# Mutating a minibinder against a DsrE/DsrF-like protein

The target was a DsrE/DsrF-like family protein from Alcanivoracaceae.

Target sequence: MSPLLICRTPPHQDDSLAELLDMALTLAAFGQSVTLLFLGEAIQHLIGHGPATGRRDITELLNALSDYGITCAAPHSALETVTPFVPVTAVNDDALPALLAQASHAWGW

Starting binder sequence: SKRFRVYIDYLKKVFSRLSPEKRKEAEGFIEAVKEAESVEELRKIFEEIFEVLPEFSRAHRPALEYILEVEEQ

Here is the predicted structure of the unmutated complex.
Amino acid sequence: MSPLLICRTPPHQDDSLAELLDMALTLAAFGQSVTLLFLGEAIQHLIGHGPATGRRDITELLNALSDYGITCAAPHSALETVTPFVPVTAVNDDALPALLAQASHAWGW
Amino acid sequence: SKRFRVYIDYLKKVFSRLSPEKRKEAEGFIEAVKEAESVEELRKIFEEIFEVLPEFSRAHRPALEYILEVEEQ
């Protein structure tokens, strides 16, 4: 029943994460609990130090997402290779298909 | 109407990111939402907002369409 937003693109390729955050904040403003799932190269958004030089507002917003009821999530295997600068919920890789199937609405860029 | 107050608050926040000239042009939409008495009226107002203010990113339209769908249920 909860909205699921999916980011698949790395930092600096396009504005996909900024647009997904706009959507997440809109949904949260209307009382929706939102999961923002980072797949593939998108995990690079969460390792943090580089984006601060070009997108300070994105980095600050990522640090504040829990205040809005927005959960950052990523596959457990992706998190084994990085140290995120924000809290990230690990999704067991074998549970990922069920998570995607249970989402009431899913959007990705 | 008072039941759509959250939509008014949302629009004020979004419109505050516009230039002063565009923000003044957008005030009419906030007044229209204040006068709306149905979800159908509200949906028409947002459709016009998306046409006139392309600064509403591709993320805002699907989020609001979902929210209005929830409101109808």

Nothing was measured in a laboratory: all structures and outcomes were computed predictions.

1. Leu64Ile changed a residue in the binder's fourth helix that rested against target Phe30. The mutation left a stronger predicted binder, which became the working design. Ile64 met the same ring, so its different branching may simply have fitted better.

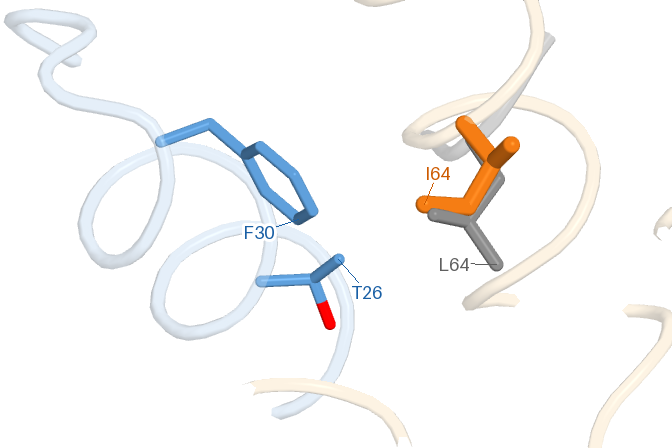
Leu64Ile beside target Thr26 and Phe30, with the old side chain gray, the new one orange and target residues blue. Here and below, any dashes link polar atoms that lie close in one sampled model; the text counts only contacts that most of the models share.

2. Ala59Tyr was tried at a fourth-helix position touching target Asp22 and Met23; modelled binding dropped. Tyr59 instead hydrogen-bonded to target Glu19, while binder Arg58 lost contact with target Trp109. The ring was probably too bulky for this site.

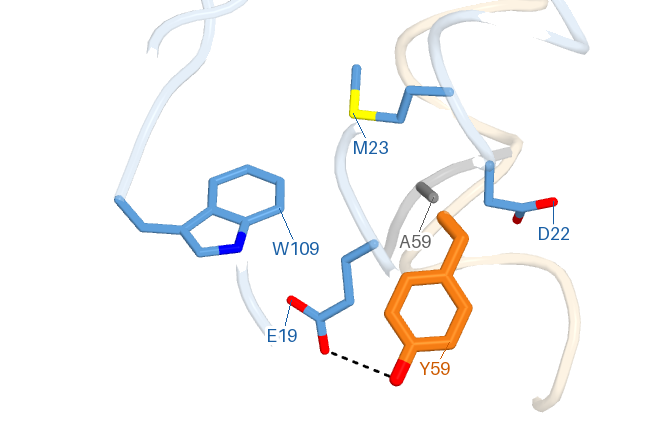
Ala59Tyr with target Glu19, Asp22, Met23 and Trp109.

3. Tyr10Pro/Ala63Leu/Ile64Gln replaced residues touching, respectively, target Thr26 and Phe30; Met23, Thr26 and Leu27; and Phe30. With these mutations, the predicted association deteriorated sharply. No reliable bound arrangement emerged. Proline in the first helix, bulk at 63 or polarity at 64 could each have contributed.

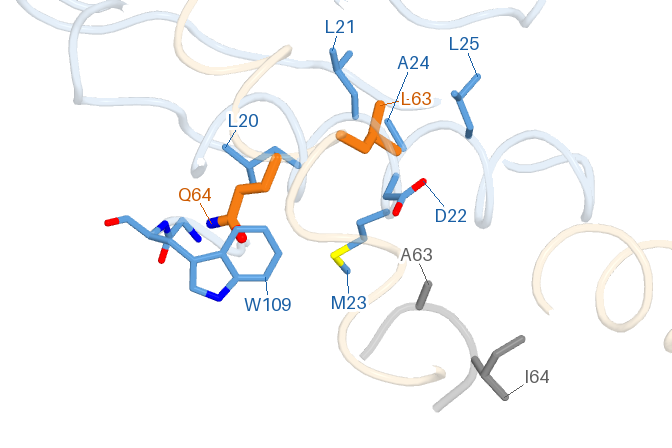
Ala63Leu/Ile64Gln, laid onto the earlier design's pose, with target residues including Asp22, Met23 and Trp109.

4. Arg58Leu removed a loop arginine that formed a salt bridge with target Glu19 and leaned on target Trp109. The variant was predicted to bind less tightly. Leu58 only grazed Glu19, and binder Ala63 parted from target Met23. Both arginine's charge and its reach may have mattered.

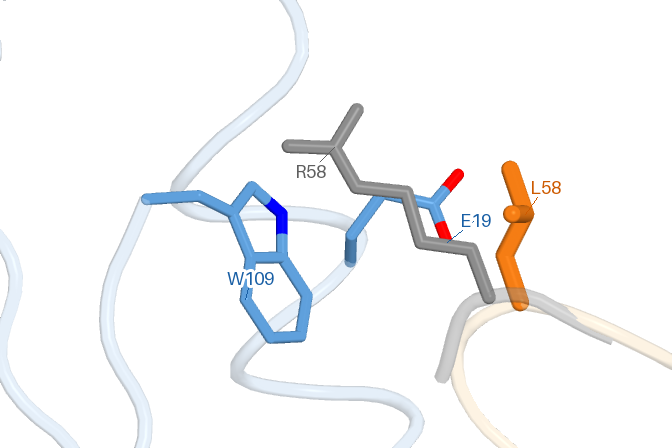
Arg58Leu with target Glu19 and Trp109.

5. Glu27Lys/Pro62Lys/Ile64Leu altered a second-helix glutamate with no lasting target contact, a proline against target Met23 and Trp107, and the isoleucine on target Phe30. Were the set adopted, the target would be expected to be held far more weakly. The binder could not be placed reliably. Reversing the earlier gain at 64 and putting charge beside nonpolar residues at 62 were both plausible causes.

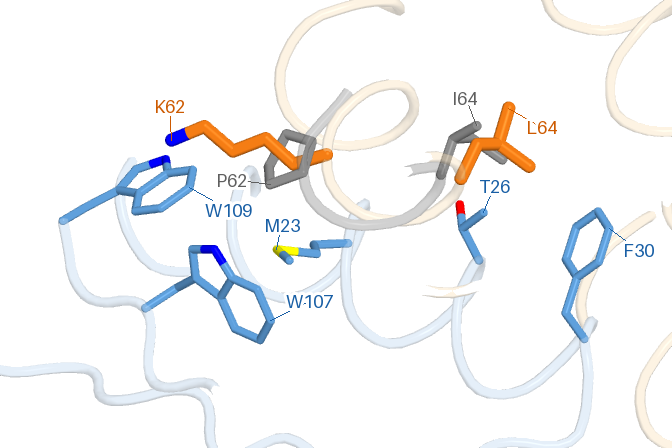
Pro62Lys/Ile64Leu with target Met23, Thr26, Phe30, Trp107 and Trp109.

6. Ala63Arg replaced the methyl group nestled among target Met23, Thr26 and Leu27. Applied to the working design, it yielded a much looser predicted binder. No dependable complex was obtained, presumably because this largely nonpolar site could not house a long, charged side chain.

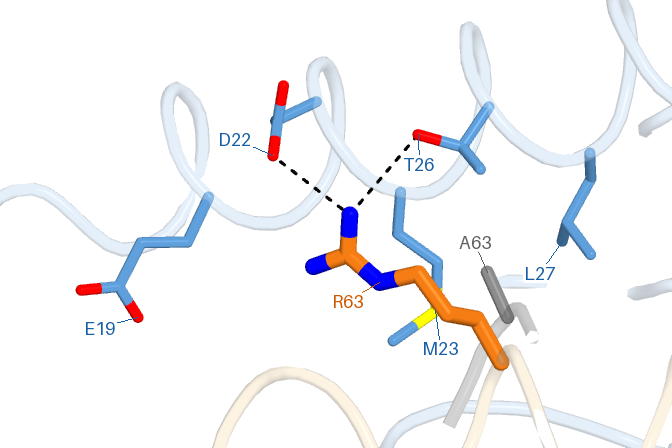
Ala63Arg with target Glu19, Asp22, Met23, Thr26 and Leu27.

7. Tyr7Leu exchanged a first-helix ring that lay against target Phe30. It left a far weaker binder in the prediction. The binder's placement became uncertain, suggesting that leucine could not reproduce the aromatic packing.

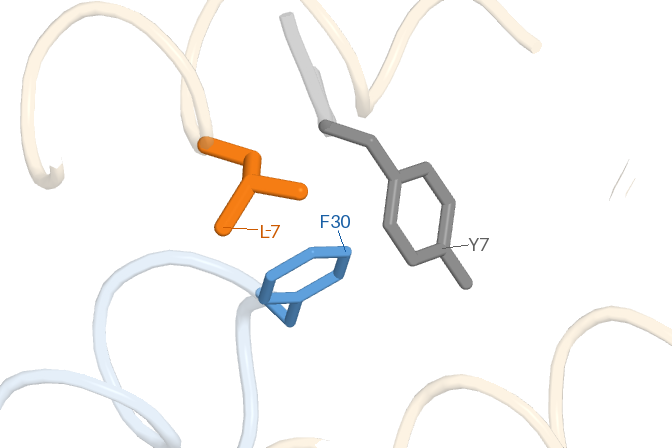
Tyr7Leu with target Phe30.

8. Ala63Ile was tried at the alanine facing target Met23, Thr26 and Leu27; computed binding fell steeply. Ile63 kept those neighbours, but binder Arg58 lost its packing against target Glu19 and Trp109, and binder Ala59 left target Asp22. Even nonpolar bulk apparently wedged the surfaces apart.

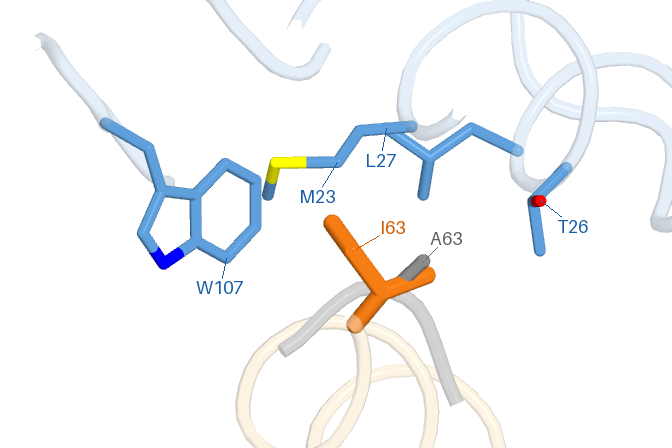
Ala63Ile with target Met23, Thr26, Leu27 and Trp107.

9. Ala59Gly deleted the methyl group touching target Asp22 and Met23. With this mutation, the modelled association improved, and the variant became the working design. Gly59 only brushed target Glu19, Met23 and Trp109, while binder Ile64 gained contact with target Thr26. Given the loss with tyrosine, less bulk here probably let the helix settle closer.

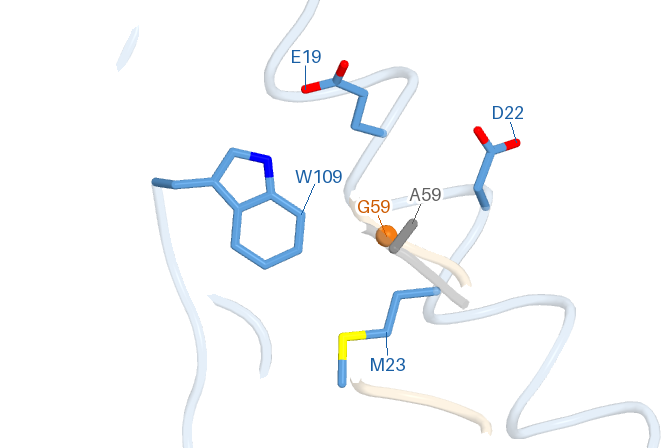
Ala59Gly with target Glu19, Asp22, Met23 and Trp109.

10. Ile67Leu reshaped a fourth-helix side chain lying against target Leu27, Phe30 and Gln32. The variant was predicted to bind much less tightly. Leu67 retained these partners, but binder Ile64 lost target Thr26 and Phe30. Moving the branch point may have disturbed packing one helical turn away.

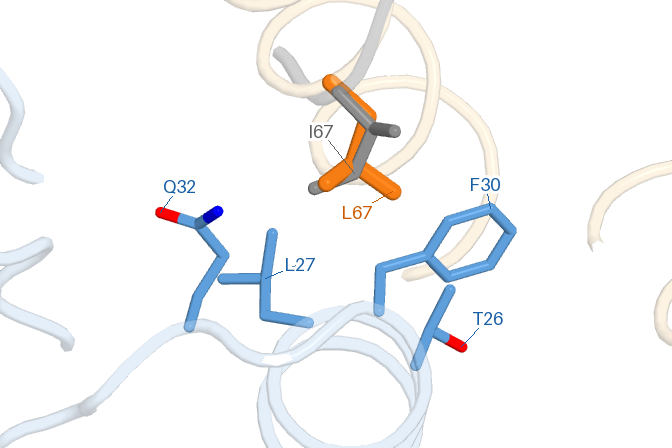
Ile67Leu with target Thr26, Leu27, Phe30 and Gln32.

11. Tyr10Leu/Arg58Leu/Gly59Arg replaced a tyrosine that hydrogen-bonded to target Thr26 and touched Phe30, the arginine paired with target Glu19, and the adjacent glycine. Were these adopted, the predicted hold on the target would be far weaker. The binder shifted: its Leu10 met target Asp22 and Met23, its Leu58 made no lasting contact, and its Arg59 formed salt bridges with target Asp14 and Glu19. These apparently did not offset losses that included binder Ser57's hydrogen bond to Asp22, although no single mutation could be blamed.

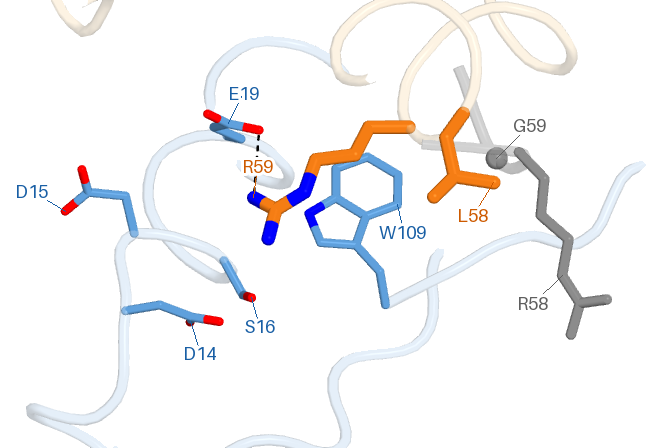
Arg58Leu/Gly59Arg, with the old binder laid onto the new pose, near target Asp14, Asp15, Ser16, Glu19 and Trp109.

12. Val70Leu lengthened a fourth-helix residue that had no persistent target contact. It yielded a predicted binder about equivalent to the working design and was not retained. Leu70 just reached target Gln32, probably too lightly to matter.

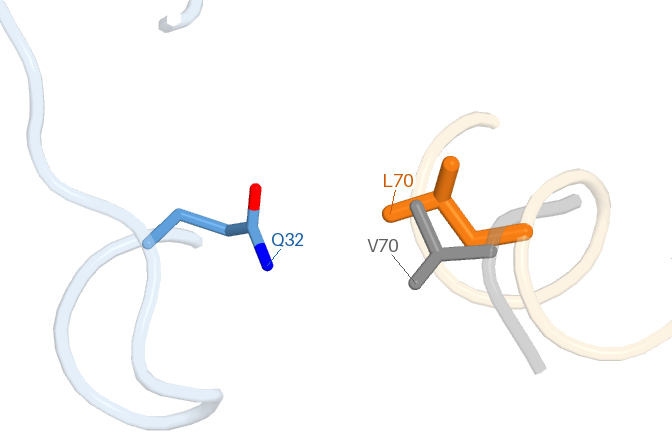
Val70Leu with target Gln32.

13. Val6Gly removed a first-helix side chain resting on target Phe30. It left a roughly equally good binder in the model, and the working design stayed unchanged. Gly6 scarcely met the ring, implying that valine's contact contributed little.

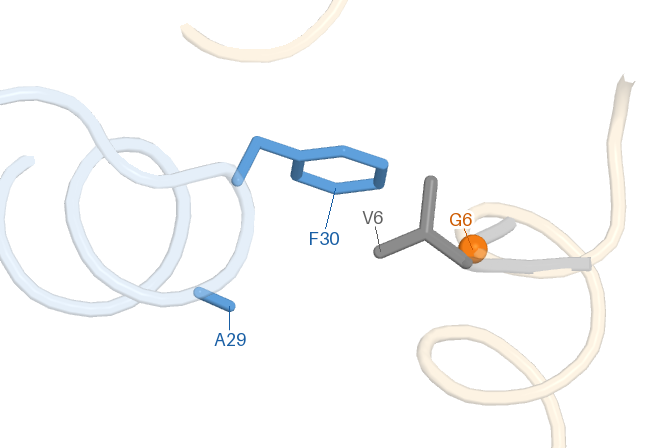
Val6Gly with target Ala29 and Phe30.

14. Arg58Met was tried at the loop position engaging target Glu19 and Trp109; predicted binding dropped. Met58 still lay against Glu19, but the salt bridge and Trp109 contact disappeared, as did binder Ser57's hydrogen bond to target Asp22. As with leucine, nonpolar packing seemed a poor substitute for the charged group.

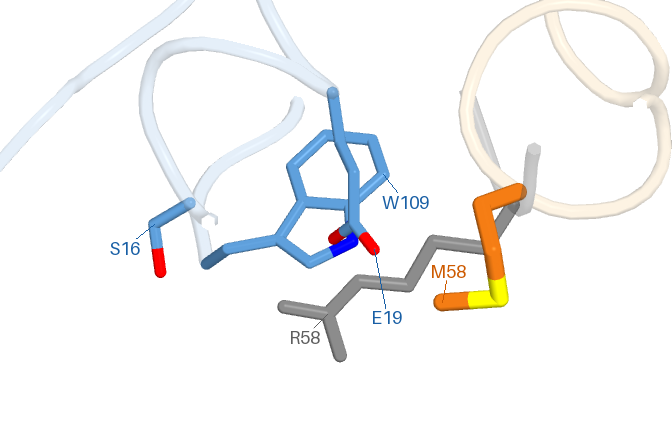
Arg58Met with target Ser16, Glu19 and Trp109.

15. Ser57Val/Arg58Ser/Ile67Met changed the loop residues bonded to target Asp22 and Glu19, along with the isoleucine against target Leu27, Phe30 and Gln32. With this set, the computed association deteriorated greatly. Val57 disengaged, Ser58 touched Glu19 without a salt bridge, and Met67 kept isoleucine's partners. Binder Tyr66 gained a hydrogen bond to target Gln32, while binder Ile64 lost target Thr26. Losing the loop's polar bonds was a plausible cause, though the mutations were not separated.

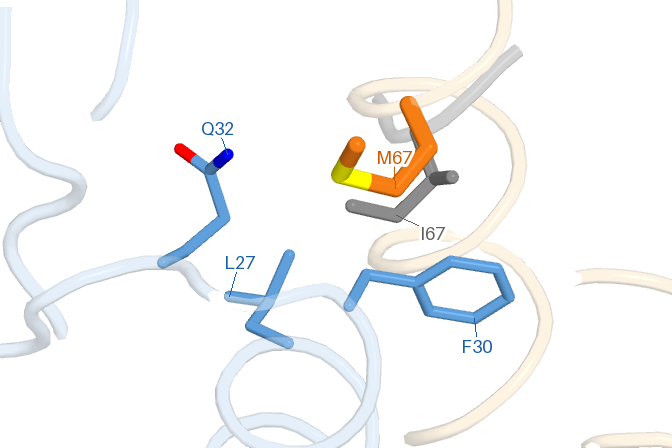
Ile67Met with target Leu27, Phe30 and Gln32.

16. Tyr10Trp/Tyr66His/Val70Leu replaced the tyrosine on target Thr26 and Phe30, another spanning target Pro3, Leu27, Gln32, His105 and Trp107, and the unengaged valine. The variant was predicted to bind more tightly and became the working design. Trp10 kept its neighbours without the hydrogen bond to Thr26; His66 retained Leu27, His105 and Trp107; and Leu70 skimmed Gln32. Because Val70Leu alone had been neutral, one or both ring changes probably helped, but the contacts did not explain how.

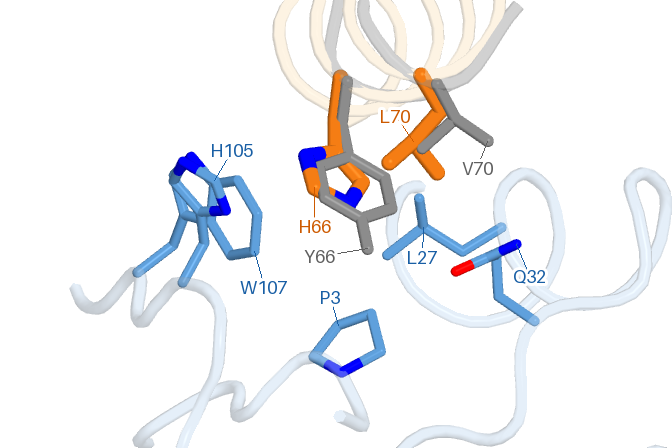
Tyr66His/Val70Leu with target Pro3, Leu27, Gln32, His105 and Trp107.

17. Ile67Met, now alone, replaced the isoleucine against target Leu27, Phe30 and Gln32. Were it adopted, the target would be expected to be held about equally tightly, so the working design stood. Met67 preserved those contacts, and binder Pro62 gained one with target Trp109. Flexible, unbranched methionine may have adapted where leucine could not.

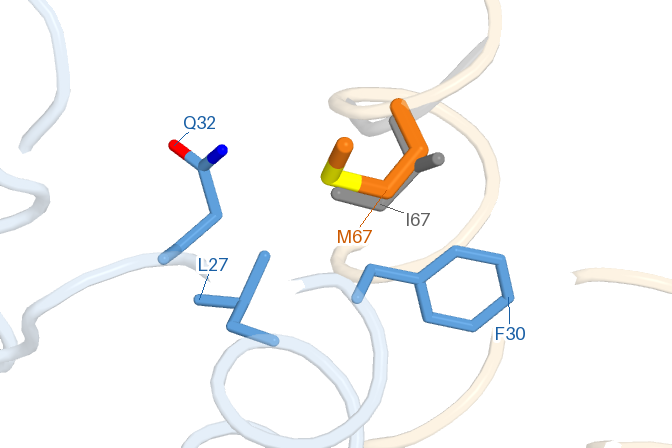
Ile67Met beside target Leu27, Phe30 and Gln32.

The best design carried Tyr10Trp/Ala59Gly/Leu64Ile/Tyr66His/Val70Leu. It was predicted to bind far better than the starting binder, with a confidently modelled interface.

Final sequence: SKRFRVYIDWLKKVFSRLSPEKRKEAEGFIEAVKEAESVEELRKIFEEIFEVLPEFSRGHRPAIEHILELEEQ

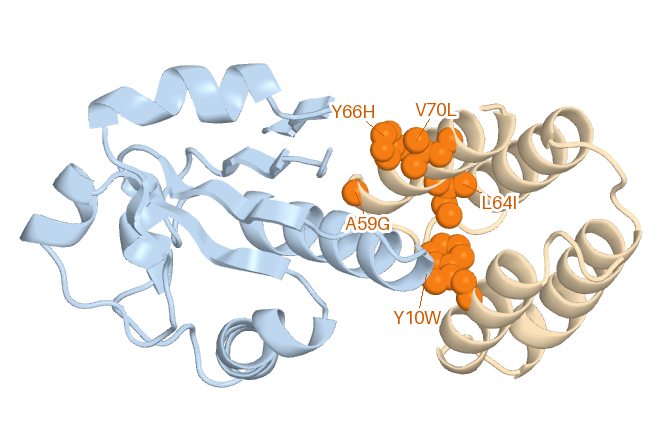
The final complex, with the target pale blue, the binder pale orange and side chains that differ from the start as orange spheres.

The predictions favored a binder that covered target Met23, Thr26, Leu27 and Phe30 with closely fitting, mostly nonpolar side chains. Around Phe30, this meant aromatic rings at binder positions 7 and 10, isoleucine at 64, and isoleucine or methionine at 67. Small residues, Gly59 and Ala63, suited the binder's approach to target Met23, alongside binder Pro62. At the flanks, binder Ser57 and Arg58 supplied a hydrogen bond and a salt bridge to target Asp22 and Glu19, and binder His66 lay against target His105 and Trp107. Binder positions 6 and 70 tolerated the changes tried. The predictions disfavored bulk at 59 or 63, loss of arginine at 58, and leucine at 7, 64 or 67, where shape appeared to count as well as hydrophobicity.